# Fitting a minibinder to an IS200/IS605 family transposase

A protein surface that mixes oily and polar groups poses an awkward chemical problem. A binder must cover the nonpolar side chains closely, yet any polar group buried along with them gives up its water and usually needs a new partner. The site considered here, on an IS200/IS605 family transposase from Bacteroidota, was of this kind: leucines and valines on its strands lay among histidines, with a partly charged helix alongside.

The target sequence, which may be one domain of the protein: MPNTYTQIYLHFVFAVKYREAVIKPEWEDRLHRYITGIVQGNGHKLLAVNSASDHTHLLVGFDTRQTIADLMRLVKGDSAEFVNKEKLTIGKFQWQEGYGAFSHSRS

The starting binder, a helical design of 81 residues: DSSEYQMKLLKEKGPEAIEAFEAFLKEAKENPKGYDKKDIKKAKKVLKKMKKALKKGDLKKASKLNSKMFYLMMKSFKNRR

All structures and binding outcomes here were computed, with interfaces judged from predicted complexes rather than measured.

In the starting model, the binder's first helix ran from target D29 and H32, across L47, to Y9 and H104. Its third helix faced target H11, N50 and H57, and the following loop reached target F102. Each step mutated the current lead, meaning the best design so far, and was compared with it. Mutations always refer to the binder.

## Step 1. K13->F

Binder K13, in the first helix, rested against target L47. The predicted outcome of K13->F was a large loss of binding, and the starting design remained the lead.

The variant could not be placed reliably on the target, so its contacts were unknown. Phenylalanine might seem a natural partner for leucine, but lysine offers a flexible hydrocarbon stem with a tip that can turn toward water. A rigid ring may not have fitted the same space.

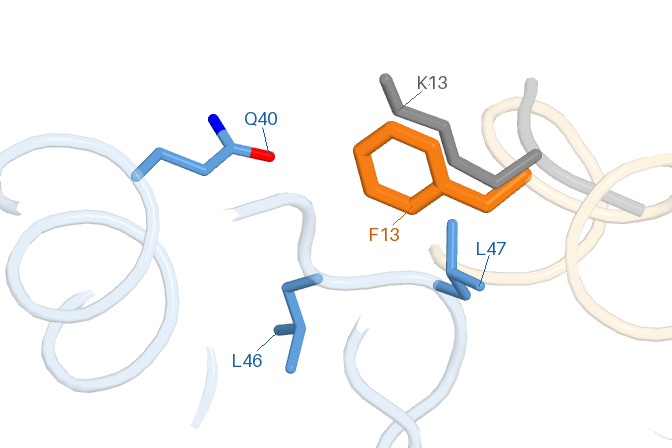
K13->F, laid onto the earlier design's pose, is shown near target Q40, L46 and L47, with the old side chain gray, the new one orange and target residues blue. In every panel, a dashed line is a polar contact in that particular model; the text follows the consensus of the predictions, so the two can differ.

## Step 2. A20->L

Further along that helix, binder A20 sat against target Y9 and L59. The A20->L mutant was expected to bind much less avidly than the current lead, and it was discarded.

No trustworthy complex emerged. An alanine that already touches its neighbours often marks a close approach of two surfaces, and leucine's three extra carbons may have held them apart.

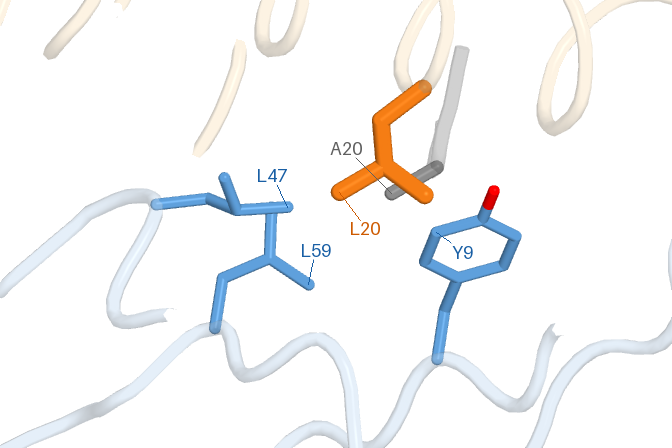
A20->L is shown with target Y9, L47 and L59.

## Step 3. A20->S + F21->L + F24->Y

Three first-helix residues changed together: A20, which met target Y9 and L59; F21, which also touched L59; and F24, which lay on target H104. The variant was predicted to show far weaker binding than the current lead, which was retained.

Its position on the target was uncertain. Two added hydroxyls might have lacked partners, or shrinking binder residue 21 might have left a gap, but the causes could not be separated.

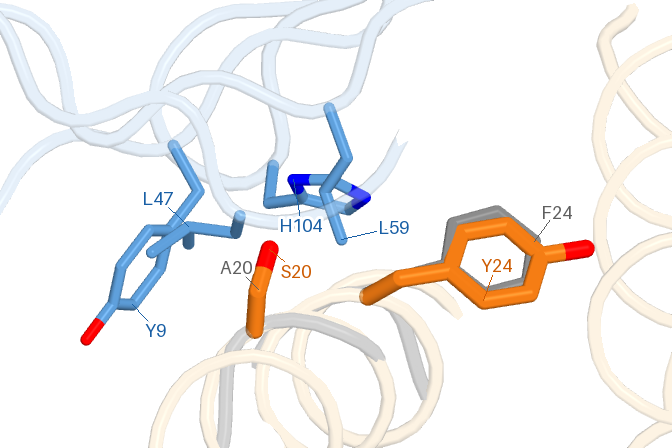
A20->S and F24->Y, laid onto the earlier design's pose, are shown with target Y9, L47, L59 and H104.

## Step 4. M74->E

Binder M74, in the third helix, contacted target H11, V13 and H57. When M74->E was evaluated, the prediction for binding was favorable, and this variant became the current lead.

E74 kept the contact with target V13 and reached F102, but no longer packed against either histidine. A carboxylate may suit this histidine-rich neighbourhood better than methionine does. However, no hydrogen bond from E74 appeared at this stage, so the contacts alone did not explain the gain.

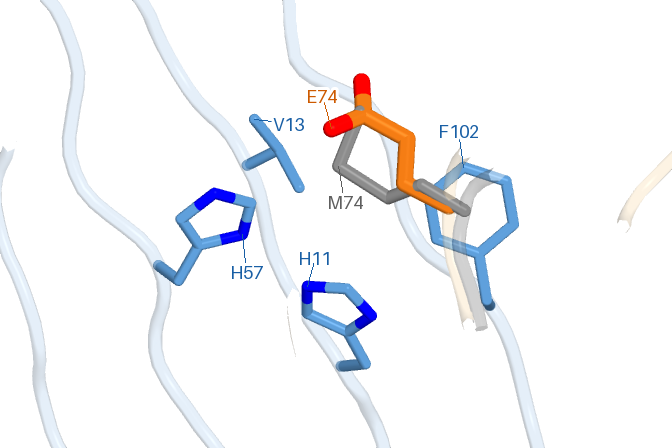
M74->E is shown with target H11, V13, H57 and F102.

## Step 5. S67->K

Also in the third helix, binder S67 formed a hydrogen bond with target N50. The S67->K variant was predicted to bind about as well as the current lead and was not kept.

K67 leaned on target N50 without the hydrogen bond, while binder E74 gained contact with target H57. Either the serine's bond contributed little, as is common where water competes, or the new packing offset its loss.

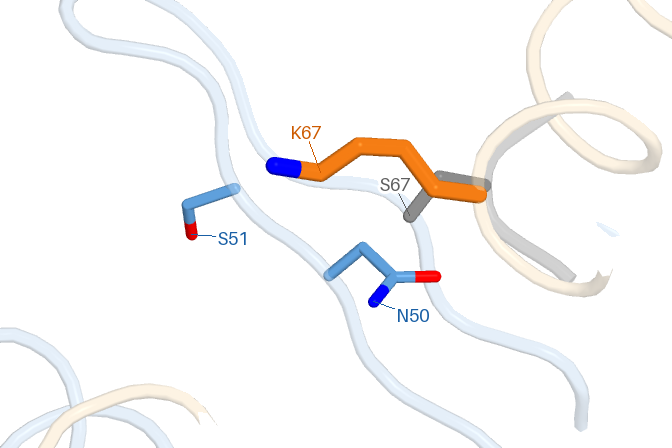
S67->K is shown with target N50 and S51.

## Step 6. N66->Q

The adjacent binder residue, N66, only grazed target A48. For N66->Q, the model expected binding to hold, and the lead was unchanged.

Longer by one methylene, Q66 packed against target A48 and hydrogen-bonded to N50. Binder A17 also reached target L47, but binder Y5 lost target V49 and binder E16 lost its contacts with target Y9. The local gains may have been cancelled by these losses.

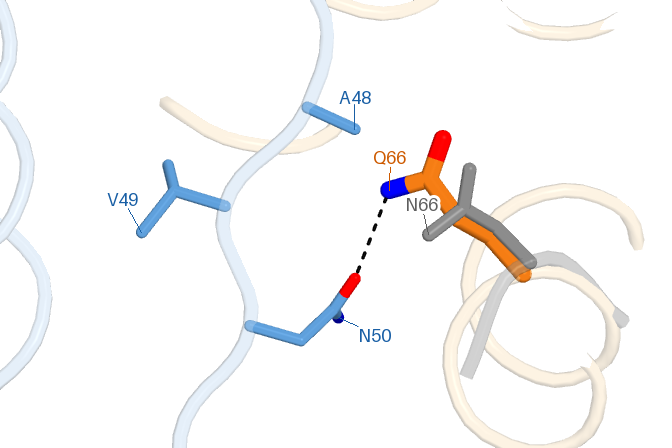
N66->Q is shown with target A48, V49 and N50.

## Step 7. F70->Y

Binder F70 projected from the third helix into the middle of the strand surface, touching target H11, A48, V49, N50, H57, L58 and L59. The computed outcome of F70->Y was a severe loss of binding, so phenylalanine stayed.

The model found no convincing arrangement of the two proteins. Tyrosine adds only a hydroxyl, but in such enclosed surroundings that group probably lacked room, a hydrogen-bonding partner, or both.

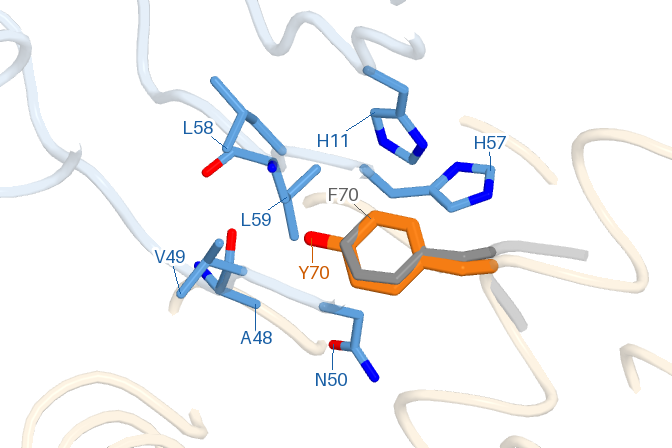
F70->Y is shown with target H11, A48, V49, N50, H57, L58 and L59.

## Step 8. Y5->L + E16->W + M73->N

In the first helix, binder Y5 lay against target D29, H32, R33, T36 and V49, with hydrogen bonds to T36 and, through backbone, D29. Binder E16 touched target L47, hydrogen-bonded to Y9 and formed a salt bridge with K45. In the third helix, M73 covered target H11 and H104. The triple mutant was expected to bind far less avidly than the current lead and was set aside.

No dependable binding geometry was obtained. An aromatic ring, a charge pair and a nonpolar cover had all been removed, and any of these changes could have mattered.

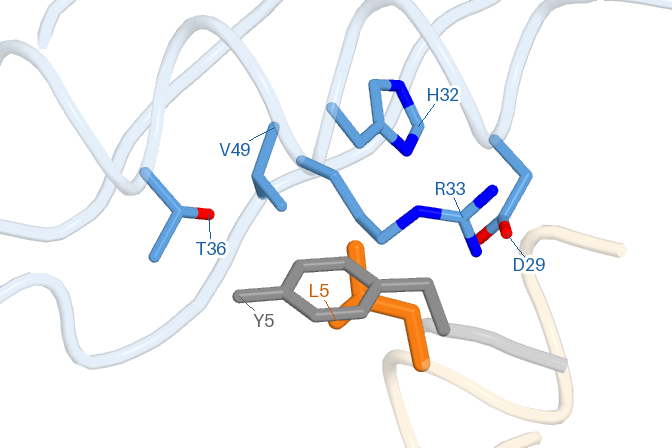
Y5->L is shown with target D29, H32, R33, T36 and V49.

## Step 9. L9->I

Binder L9, in the first helix, lay across target L46, L47 and A48. The L9->I variant was expected to bind on a par with the current lead, and leucine was retained.

I9 touched only target L47, and binder Y5 lost contact with target V49. Isoleucine matches leucine in volume but branches nearer the backbone. A compact hydrophobic group apparently sufficed here, even with less reach.

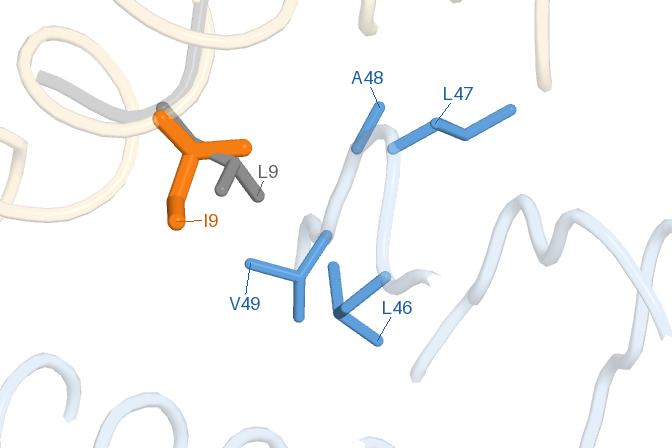
L9->I is shown with target L46, L47, A48 and V49.

## Step 10. E19->K

Binder E19, in the first helix, formed a salt bridge with target R106. The charge reversal E19->K was evaluated, and its predicted effect on binding was neutral. It was not carried forward.

K19 lost the bridge and merely brushed target Y9. This tolerance suggested that the ion pair was worth little, perhaps because water screened it and both long side chains could move away.

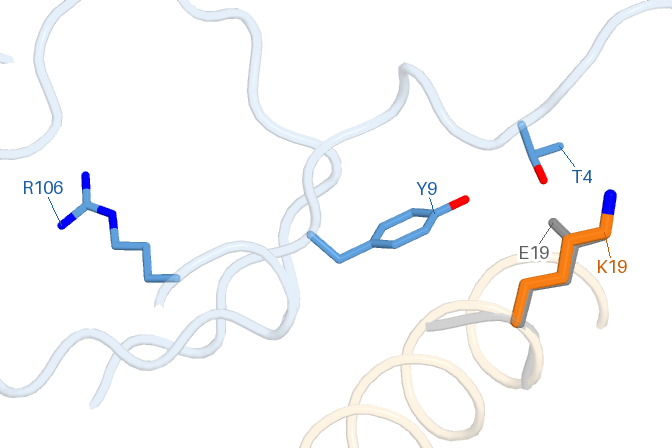
E19->K is shown with target T4, Y9 and R106.

## Step 11. E19->Q

E19->Q replaced the same partner of target R106 with an uncharged residue of similar shape. The modelled variant probably bound about as well as the current lead, which again stood.

Q19 made only marginal contact with target Y9. With negative, positive and neutral side chains all faring alike, charge at this position seemed unimportant.

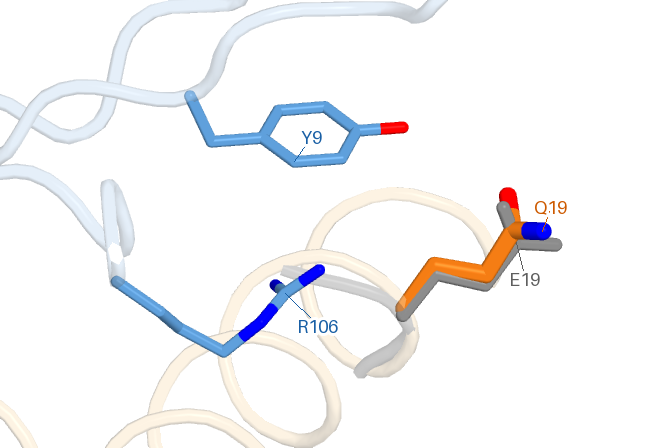
E19->Q is shown with target Y9 and R106.

## Step 12. Q6->F + E16->G + E19->K

Binder Q6, early in the first helix, hydrogen-bonded to target E28 and touched H32, V49 and N50. Binder E16 engaged target Y9, K45 and L47, while binder E19 paired with target R106. For this combination, the model expected binding to fall sharply, and the lead did not change.

The complex could not be modelled with confidence. Because E19->K had been tolerated alone, suspicion fell on the other two mutations. Phenylalanine cannot replace glutamine's hydrogen bonding, and glycine both removes a side chain and tends to destabilize a helix.

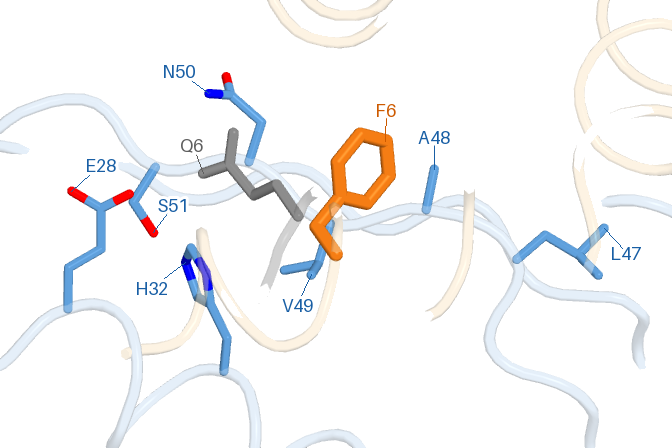
Q6->F, laid onto the earlier design's pose, is shown with target E28, H32, L47, A48, V49, N50 and S51.

## Step 13. Y5->H

Binder Y5 covered target D29, H32, R33, T36 and V49, hydrogen-bonding to D29 through backbone and also to T36. The predicted outcome of Y5->H was a loss of binding, and the mutation was dropped.

H5 preserved both hydrogen bonds but no longer packed against target D29 or V49. Other contacts shifted too: binder Q6 exchanged its bond to target E28 for one to N50, and binder E16 lost its bond to target Y9. The smaller, more polar ring probably covered this patch less effectively.

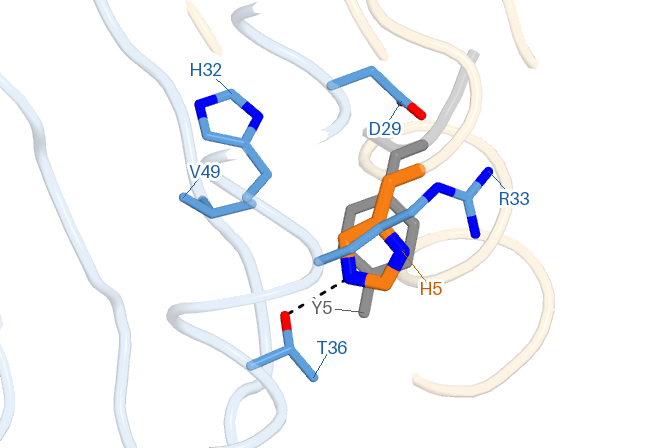
Y5->H is shown with target D29, H32, R33, T36 and V49.

## Step 14. E4->D + L9->F + F77->L

Binder E4 made a backbone hydrogen bond to target D29, whose like charge lay close by. Binder L9 rested on target L46, L47 and A48, and F77, in the loop after the third helix, touched target F102. The triple mutant was expected to bind much less avidly than the current lead and was abandoned.

There was no reliable structure to inspect. Crowding at binder position 9 and loss of the ring at 77 were both plausible causes, but none of the mutations was tested alone.

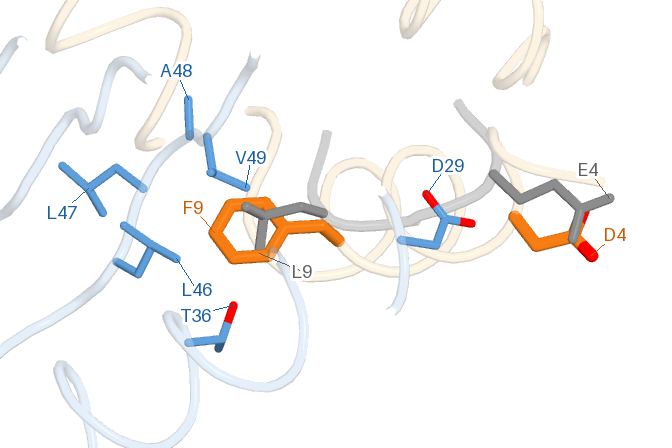
L9->F and E4->D are shown with target D29, T36, L46, L47, A48 and V49.

## Step 15. L9->M

L9->M put an unbranched side chain where binder L9 met target L46, L47 and A48. The variant was predicted to show weaker binding than the current lead, so it was not adopted.

M9 kept those contacts and added target V49, although binder E16 lost its hydrogen bond to target Y9. Methionine thus touched more than isoleucine had, yet fared worse. Its length may have disturbed the helix's seating, or its flexibility may have made it costlier to immobilize.

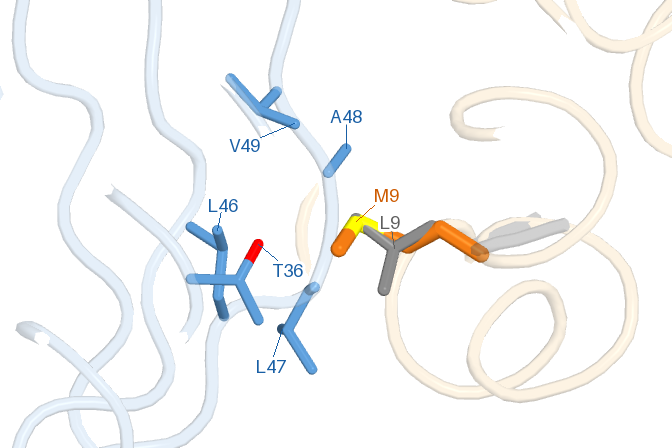
L9->M is shown with target T36, L46, L47, A48 and V49.

## Step 16. F77->Y

In the binder's loop, F77 contacted only target F102. On evaluation, the predicted effect of F77->Y was favorable, and it joined M74->E in the current lead.

Y77 retained target F102 and also packed against H11 and H104, forming hydrogen bonds with both. Binder A17 and E74 gained contacts with target L47 and H57, respectively. The same hydroxyl addition had been costly at binder position 70. Here the likely difference was that it could reach histidine partners without crowding the interface.

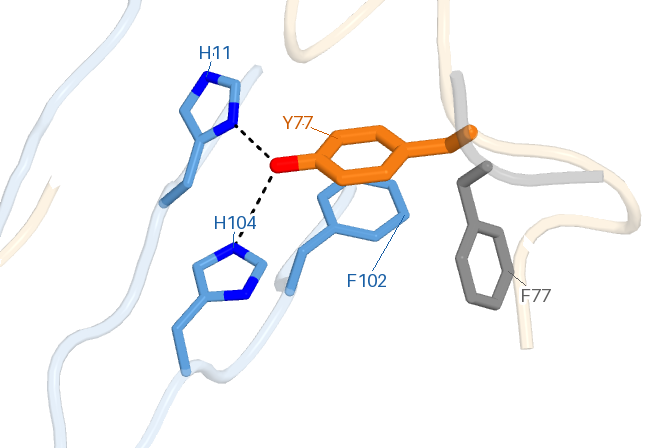
F77->Y is shown with target H11, F102 and H104.

## Step 17. F70->M

Binder F70 still occupied the central patch formed by target H11, A48, V49, N50, H57, L58 and L59. The modelled F70->M variant probably bound worse than the current lead, which was kept.

M70 touched only target A48, H57 and L58, and several first-helix contacts rearranged. With the neighbouring binder residues unchanged, the slimmer side chain may have left the patch underfilled, particularly toward target H11 and L59.

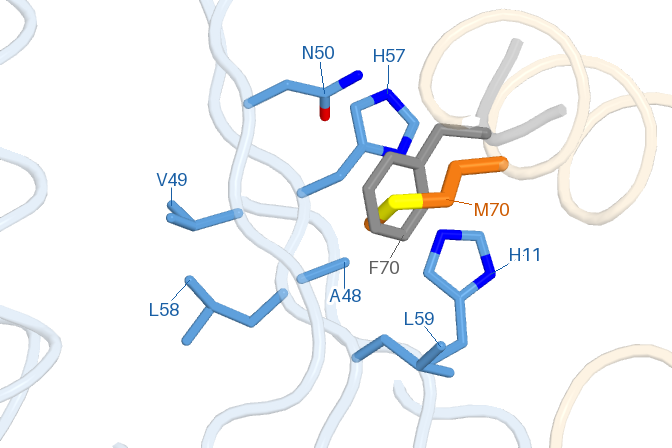
F70->M is shown with target H11, A48, V49, N50, H57, L58 and L59.

## Step 18. F21->W + F24->L + F70->M

Binder F21 touched target L59, binder F24 lay on target H104, and binder F70 covered the central strand patch. For their joint replacement, the model expected binding to rise, and all three mutations entered the current lead.

W21 contacted target H11 and L59, L24 met S103 and H104, and M70 touched A48, V49, N50 and H57. Binder Q6 traded its hydrogen bond to target E28 for bonds to N50 and the V49 backbone, while binder E19 gained one to target Y9.

Tryptophan covered two residues that methionine had relinquished, suggesting that bulk had been redistributed between the binder's helices. This could explain why F70->M was unfavorable alone yet acceptable in company, although the individual contributions remained unresolved.

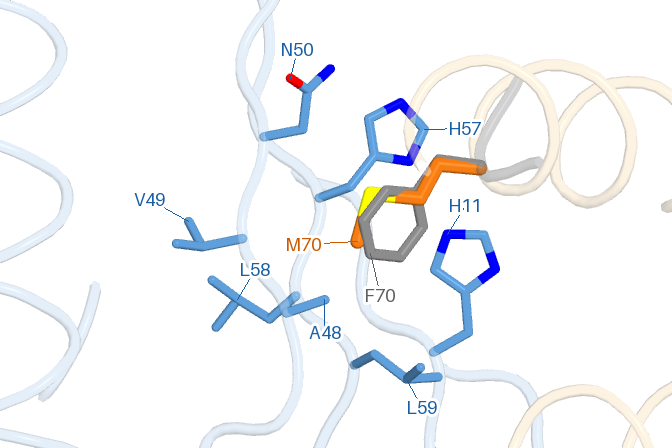
F70->M is shown among target H11, A48, V49, N50, H57, L58 and L59.

## Step 19. Y5->F

Binder Y5 still packed against target D29, H32, R33, T36 and V49, with a hydrogen bond to T36. The predicted outcome of Y5->F was no real change in binding, and tyrosine remained.

F5 lost the hydrogen bond and the contact with target D29 but kept the other packing. Histidine, in an earlier lead, had preserved that bond and fared worse. Together, the results suggested that a broad, largely nonpolar ring mattered more than the hydroxyl.

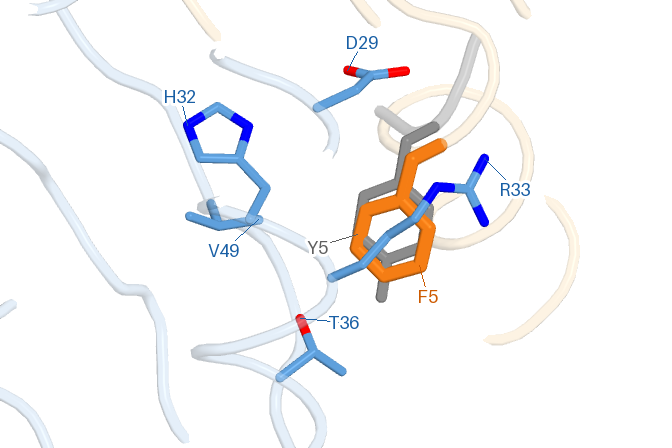
Y5->F is shown with target D29, H32, R33, T36 and V49.

## The resulting design

The best design was the lead from step 18, carrying F21->W + F24->L + F70->M + M74->E + F77->Y. It had a confidently modelled interface and was predicted to bind far better than the starting design.

Its sequence: DSSEYQMKLLKEKGPEAIEAWEALLKEAKENPKGYDKKDIKKAKKVLKKMKKALKKGDLKKASKLNSKMMYLMEKSYKNRR

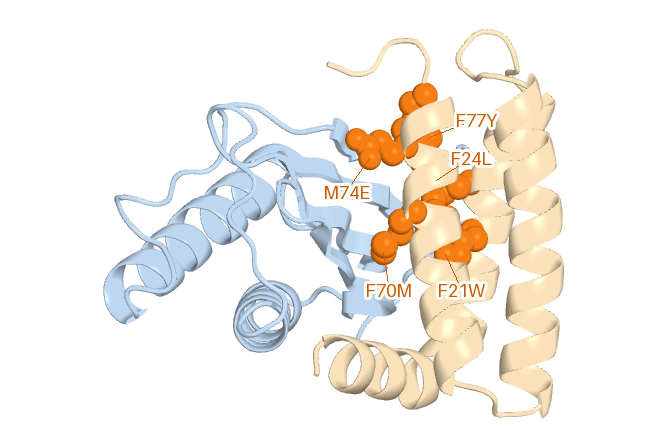
The whole final complex is shown with the target pale blue, the binder pale orange and the side chains that differ from the start as orange spheres.

## What this target wants from a binder

Along the binder's first helix, the predictions favored tyrosine or phenylalanine at position 5, against target H32, R33 and T36, and leucine or isoleucine at 9, over the strand bearing target L47. They also favored keeping lysine at 13 and a small alanine at 20. Binder Q6 bonded to target V49 and N50, and binder E16 to target Y9 and K45. Both seemed prudent to retain, though neither was mutated alone.

At the centre, the predictions favored nonpolar bulk fitted as a group, with binder W21, L24 and M70 together covering the target from A48 and L59 to H104. Toward the target's histidines they favored suitably placed polar groups: in the final model, binder E74 hydrogen-bonded to target H57, and binder Y77 to target H11 while resting on F102. Binder positions 19, 66 and 67 accepted the polar substitutions tried, without predicted benefit.

The changes to avoid, by these predictions, were histidine at binder position 5, methionine at 9, phenylalanine at 13, leucine at 20, and either tyrosine or an unaccompanied methionine at 70. Overall, the models favored close fit over sheer size, with hydroxyls added only where they had room and a partner.